Tuning a minibinder against a gamma-glutamylcyclotransferase family protein

The target, a gamma-glutamylcyclotransferase family protein from Planctomycetaceae: MNVQPTSVFVYGTLMRGDCRHRVLAGQAFLGEARTVSRYRMFDIGSYPGLVESDDGLRIEGEVYRVDKDCLRMLDQVEGVDHGLYARRRIHLEAPFATQPVEGYLYLRSTQGLKDCGKRWHGASRSETWAGGPPPAPPATM

The starting binder, 82 residues with three helices: QKLSEKAFKLLLAFLREEAKILRERTEKGIVSEELIPEYRLVINQLKWLRKQVKDNKDASKYIDSFIKLVEEEYERAKKRLQ

A model of the two together, with the target as the first chain:
Amino acid sequence: MNVQPTSVFVYGTLMRGDCRHRVLAGQAFLGEARTVSRYRMFDIGSYPGLVESDDGLRIEGEVYRVDKDCLRMLDQVEGVDHGLYARRRIHLEAPFATQPVEGYLYLRSTQGLKDCGKRWHGASRSETWAGGPPPAPPATM
Amino acid sequence: QKLSEKAFKLLLAFLREEAKILRERTEKGIVSEELIPEYRLVINQLKWLRKQVKDNKDASKYIDSFIKLVEEEYERAKKRLQ
């Protein structure tokens, strides 16, 4: 079964050093990237949302080449089937300007949300923990 | 479409971390109307994952237990908004 790999631009919690980066484990990191100045990024709560904007900024992020399994996982993580984000072509500056790169555009209202500027900085967590995590998954499926 | 064992483990690890974050917010009293749809999203993602492993008895039981835990915390979060 031949499946075309997909290049994905990430700009928030999936970036290196951020809390969801593990989702990209084993995928090829292609480099740091920046969008053309047609996007804005808002703080949704624990994660950012990217929207198209005529008065936009050049949003900083990273590009990965992902396999089909990872792409399915990313679509679930981003709630694509629930209308939270949509996977769309993202227009980047060089060196990624001439290749198709997709990313996740936020579909809900950004009214009243804080603008994150050009780069997501993340937030530290793990200040306190009162409950236990779920048990480890079975060794096999 | 079938999910590979690797992708299943990664998505499950992701959902464990998401649930932990939601629980921490709920316990700290940082509960707002935005927290409710985040809980629903995690629960729906777990239910989707459950379907991917319906033929694996151990994985199914694990995810069923996980859904129950998250649903209980979700009810607590809703109660705090009232």

The site on the target includes helical residues such as R22, V23, M73, Q76 and V77, loops bearing R20, S46, Y47, H82 and L84, and a proline-rich tail. Every structure and outcome here is computed, and none is measured. The starting binder, which the model cannot place with confidence, is the current lead until a step improves on it.

What happens with E27L+F66Y, in the binder's first and third helices? Prediction: the modelled interaction stays about the same. One change trades an acid for a hydrocarbon and the other adds a hydroxyl to a ring, but the binder's placement remains uncertain.

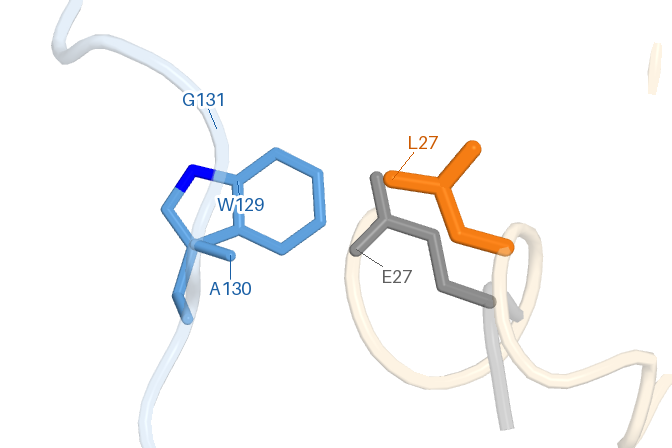
E27L near target W129, A130 and G131, with the old side chain gray, the new one orange and target residues blue. The close-ups each come from a single predicted structure, whose polar contacts are dashed; the text counts only contacts that most of the models share.

How about F14Y+E38D? Prediction: binding is essentially unchanged. Contacts can now be read, though: Y14 in the first helix rests against target R20, V23 and V77, while the shortened acid D38 in the second only grazes target Y47.

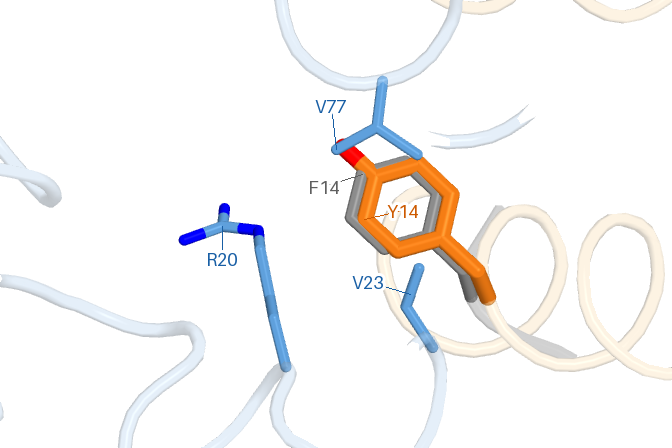
F14Y with target R20, V23 and V77.

What does E27D do? Prediction: the design is about as likely to bind as before, by the model. The shorter side chain keeps its negative charge and finds no lasting partner on the target.

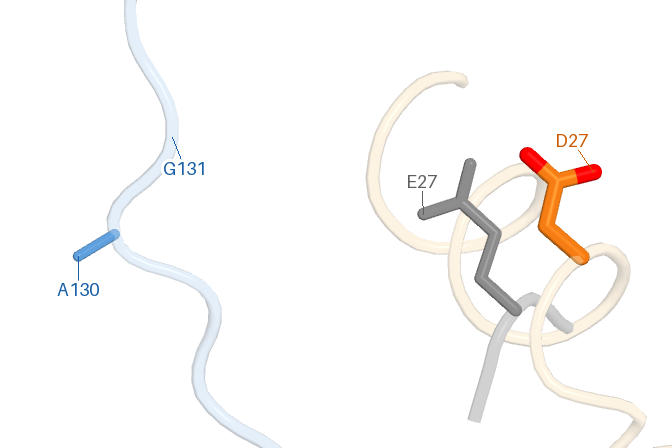
E27D near target A130 and G131.

And E5Y+E24L, both in the first helix? Prediction: the modelled interaction holds level. Two acids give way to larger or more hydrophobic groups, yet no reliable arrangement emerges.

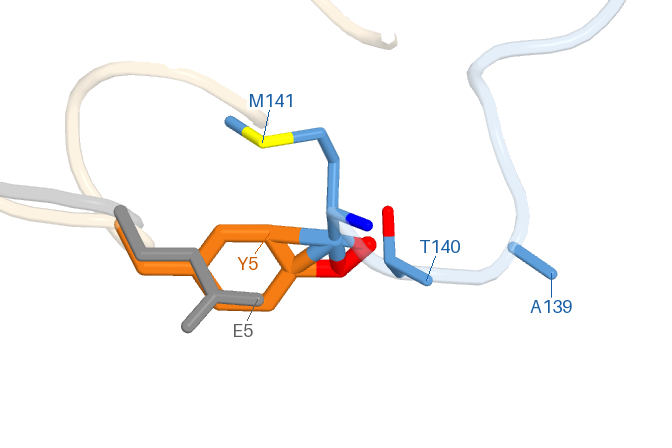
E5Y near target A139, T140 and M141.

What comes of F14Y alone? Prediction: binding again changes little. The ring lies against target R20, V23 and V77 as before. An aromatic face suits valines and the hydrocarbon stem of an arginine, but phenylalanine already offers one, so the hydroxyl seems to add little.

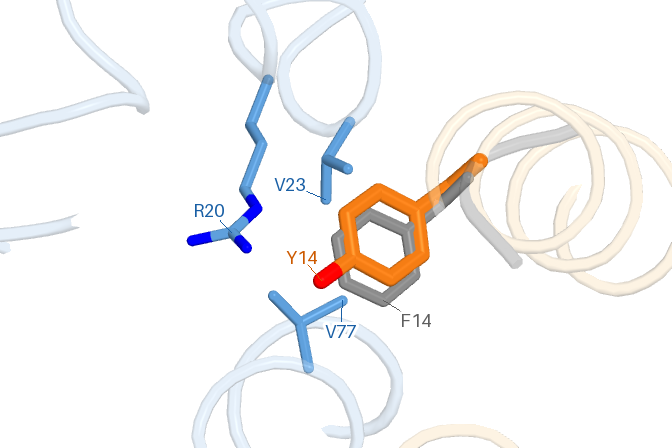
F14Y on its own, with target R20, V23 and V77.

Suppose we make E24L+W48Y? Prediction: the modelled interaction gets weaker. No dependable contacts explain why. E24L was tolerated alongside E5Y, which casts suspicion on the smaller ring at 48 in the second helix, without isolating it.

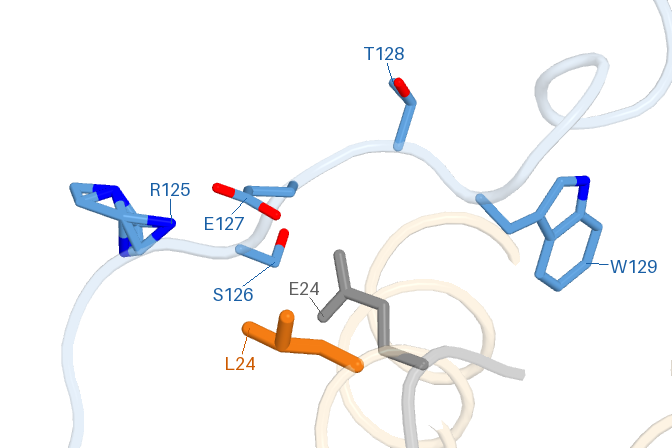
E24L near target R125 through W129.

Where does K28R+L41V take us? Prediction: the design is less likely to bind, by the model. The first change keeps a positive charge in the first helix, and the second shortens a hydrophobic side chain in the second. With the placement unresolved, neither can be singled out.

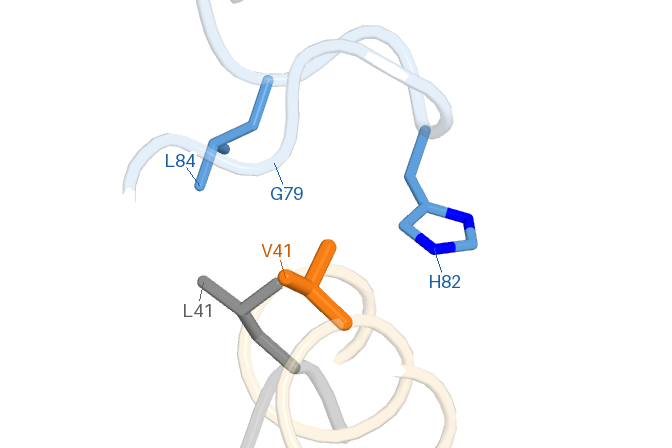
L41V near target G79, H82 and L84.

What about F66L? Prediction: binding is much the same. This third-helix position loses its ring but stays hydrophobic, and the model still cannot settle on a position for the binder.

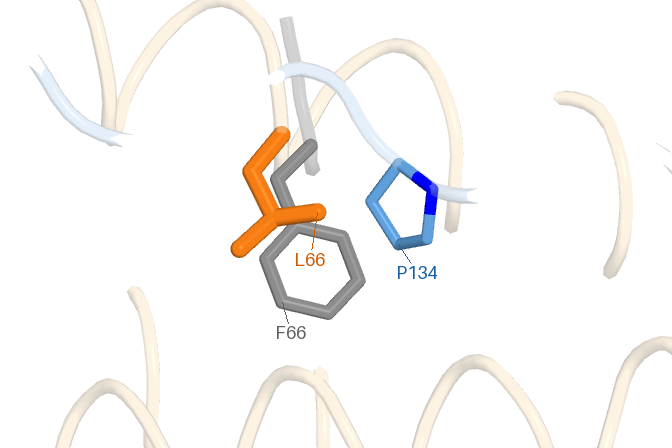
F66L near target P134.

How does F14R+R25E fare? Prediction: binding is weaker. A ring becomes a cation, and further along the first helix a charge is reversed. Arginine might sit poorly where tyrosine met target R20 and two valines, but there are no trustworthy contacts to check, and either change could be responsible.

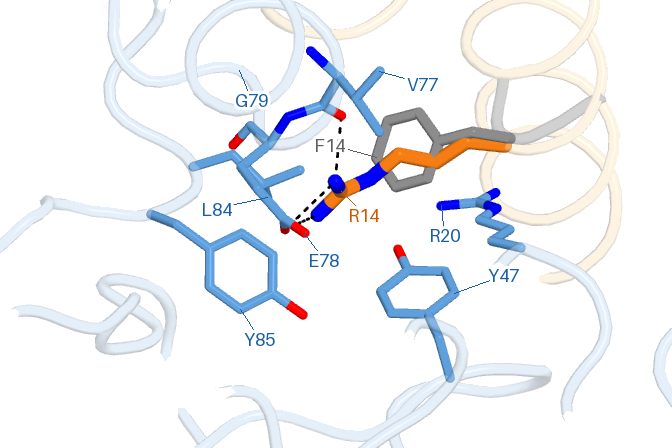
F14R near target R20, Y47, V77 and L84, with the old binder overlaid on the new pose.

What follows from L41N? Prediction: the modelled interaction gets weaker. Contacts remain uncertain, but this change stands alone. Polar asparagine loses here, and the smaller valine was part of a losing pair, which suggests that the position needs both leucine's reach and its hydrophobicity.

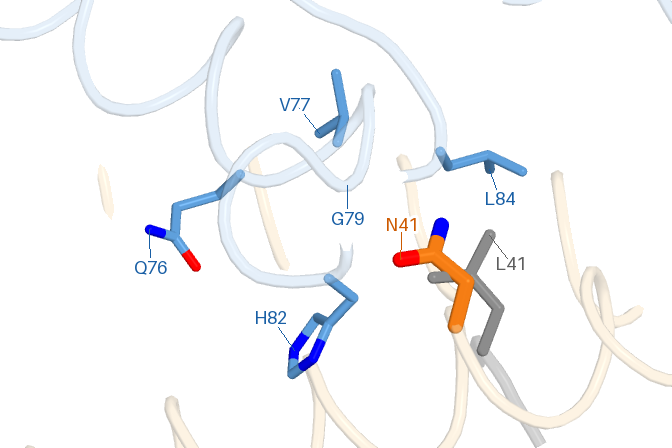
L41N near target Q76, V77, G79, H82 and L84.

Now what of K9G+E38T? Prediction: the model finds the design about equally likely to bind. The first and second helices each lose a charge, and glycine tends to loosen a helix, but no clear binding mode appears. The starting sequence is still the current lead.

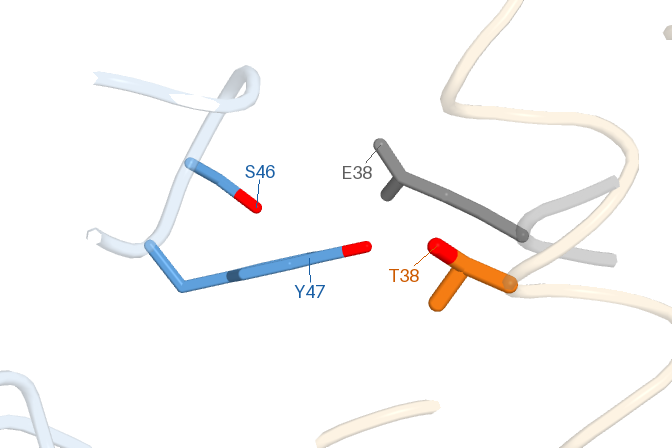
E38T near target S46 and Y47.

What does I21R bring to the first helix? Prediction: the modelled interaction gets stronger. The binder now takes a definable position, with its R21 close to target R20. Like charges should repel, so that contact does not explain the gain. Perhaps removing the hydrophobic isoleucine discourages competing placements. I21R is carried forward in the current lead.

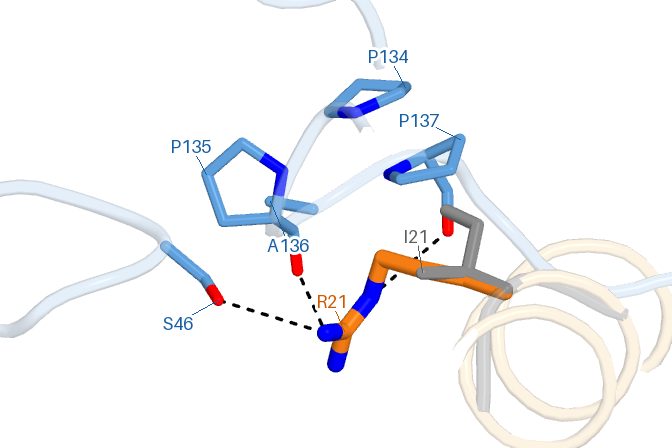
I21R with target S46 and P134 through P137, the old binder overlaid on the new pose.

Building on that, what about R25D+Q45H? Prediction: the design is far less likely to bind, by the model. In the current lead, binder R25 just brushes target S46, and binder Q45, in the second helix, hydrogen-bonds to the backbone of target Q76. With both changed, the placement becomes uncertain again. Histidine may not reproduce glutamine's bonding geometry, but the charge reversal at 25 could matter too.

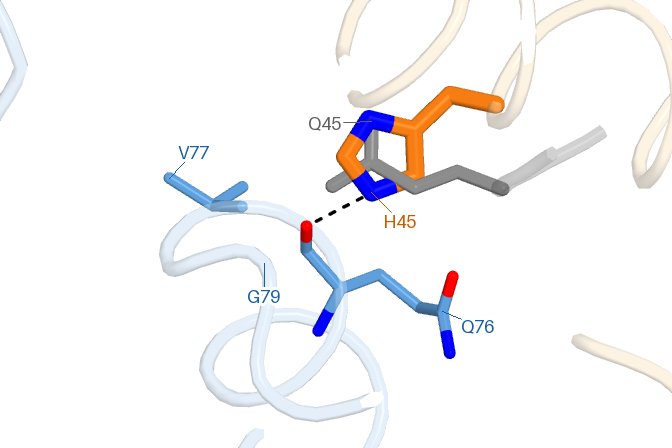
Q45H near target Q76, V77 and G79.

What happens with L11F+K20R, both in the first helix? Prediction: binding is much stronger. Where L11 touched only target M73, F11 covers M73, Q76 and V77. Binder position 20 has no persistent contact as either lysine or arginine. The binder also shifts: its L3 meets target D69, its A7 meets M73, and its L10 moves from M73 to R22. A broad ring on this largely hydrophobic patch is a plausible cause, though the two changes are not tested apart. Both join the current lead.

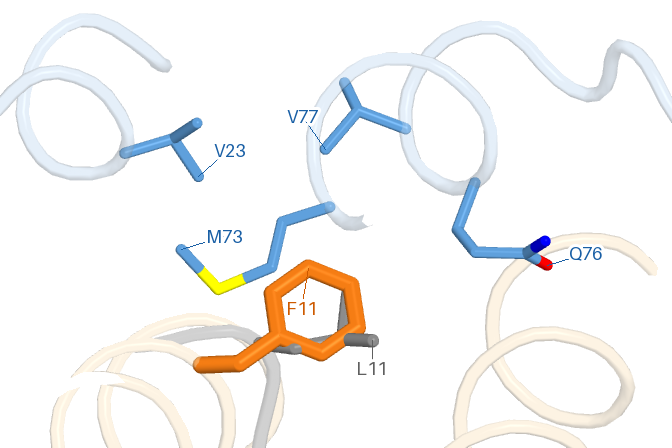
L11F with target V23, M73, Q76 and V77.

What is the effect of N44Q, in the second helix? Prediction: the modelled interaction is about as strong as before. Both amides hydrogen-bond to target H82 and lie against it, so either length seems to serve. As the binder shifts, its R16 reaches target P133 and its R20 reaches W129, while its E24 nears the like-charged target E127. N44 stays.

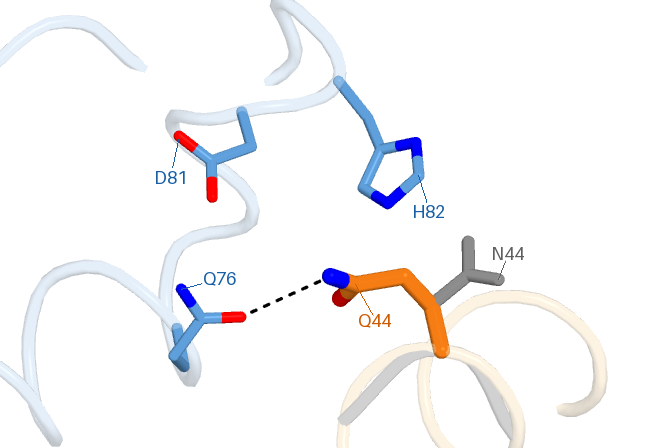
N44Q with target Q76, D81 and H82, the old binder overlaid on the new pose.

And next door, Q45L? Prediction: binding is weaker. Leucine lies against target Q76 and V77 but cannot make glutamine's hydrogen bond to the Q76 backbone. The binder moves, and although its F14 gains target R22, its L10 loses R22, its F11 loses Q76, and its N44 loses the bond to H82. Together with the histidine result, this suggests that glutamine's particular hydrogen bond helps hold the helix in register. Q45 stays.

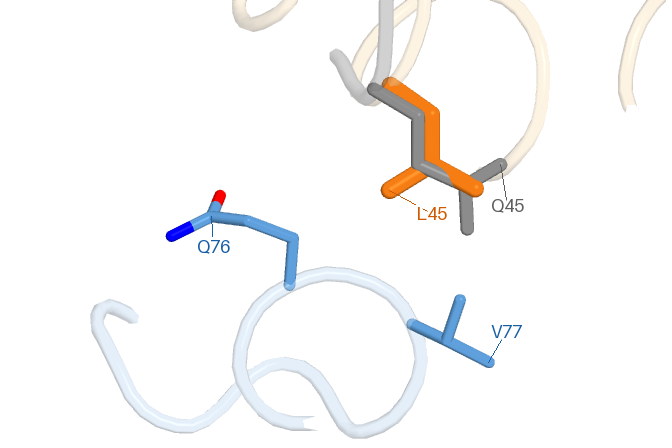
Q45L with target Q76 and V77.

What does Q1N+E5P do at the binder's N-terminus? Prediction: the design is more likely to bind, by the model. Residue 1, in a loop, keeps its backbone hydrogen bond to target R72, and residue 5 has no stable contact before or after. Elsewhere, binder K2 gains a backbone bond to R72, L3 reaches target M73, and R16 bonds to the backbone of target P134. Binder L10 lets go of target V23, and Q52 loses its bond to R72. Proline often suits the start of a helix and may organize this end, but the credit cannot be divided. Both changes are kept.

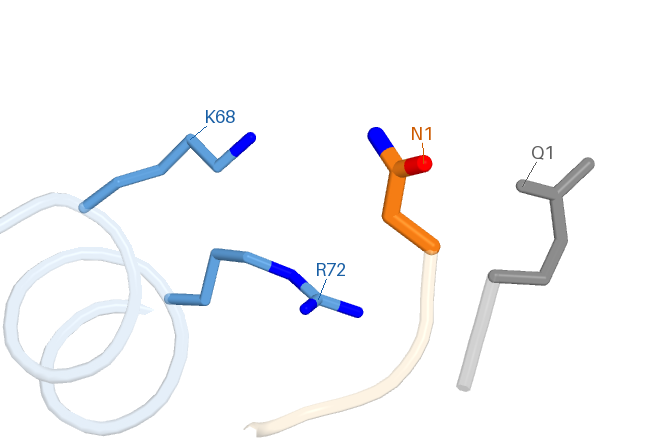
Q1N with target K68 and R72, the old binder overlaid on the new pose.

The best design overall carries Q1N+E5P+L11F+K20R+I21R. Its interface is confidently modelled, and its predicted binding is far stronger than at the start.

Its sequence: NKLSPKAFKLFLAFLREEARRLRERTEKGIVSEELIPEYRLVINQLKWLRKQVKDNKDASKYIDSFIKLVEEEYERAKKRLQ

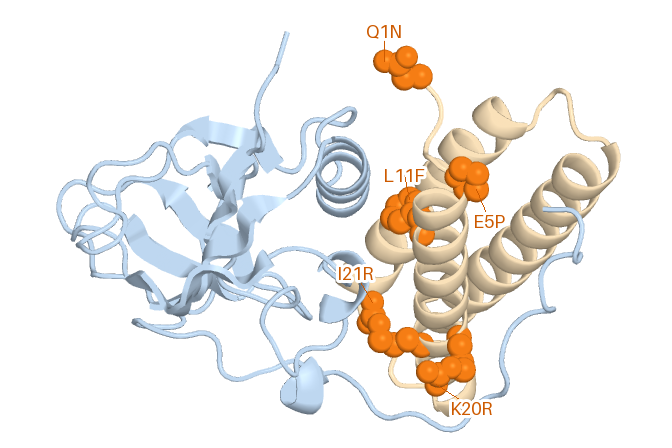
The whole final complex, with the target pale blue, the binder pale orange and the changed side chains as orange spheres.

So what does this target want from a binder? The predictions favor a hydrophobic first-helix face, with F11 spread over target V23, M73, Q76 and V77, and an aromatic ring at 14 against target R20, R22 and V77. On the second helix they favor leucine at 41 against target L84, an amide at 44 for H82, and glutamine at 45 for the Q76 backbone, with W48 resting on R72 and Q76.

Polar contacts frame this core in the final model, though most are not tested individually. Binder E17 pairs with target R22, and E18 and E38 with target R20, while the binder's N-terminal loop hydrogen-bonds to R72 and D69. Binder R20 and E24 lie against target W129, and Y62 and F66 against the proline-rich tail. Arginine is preferred to isoleucine at 21, for reasons the contacts leave open.

The predictions argue against making position 41 polar or trading the hydrogen bond at 45 for hydrophobic packing. More tentatively, since these appear only in paired changes, they also discourage a smaller side chain at 41 or 48, arginine at 14, histidine at 45 and an acid at 25.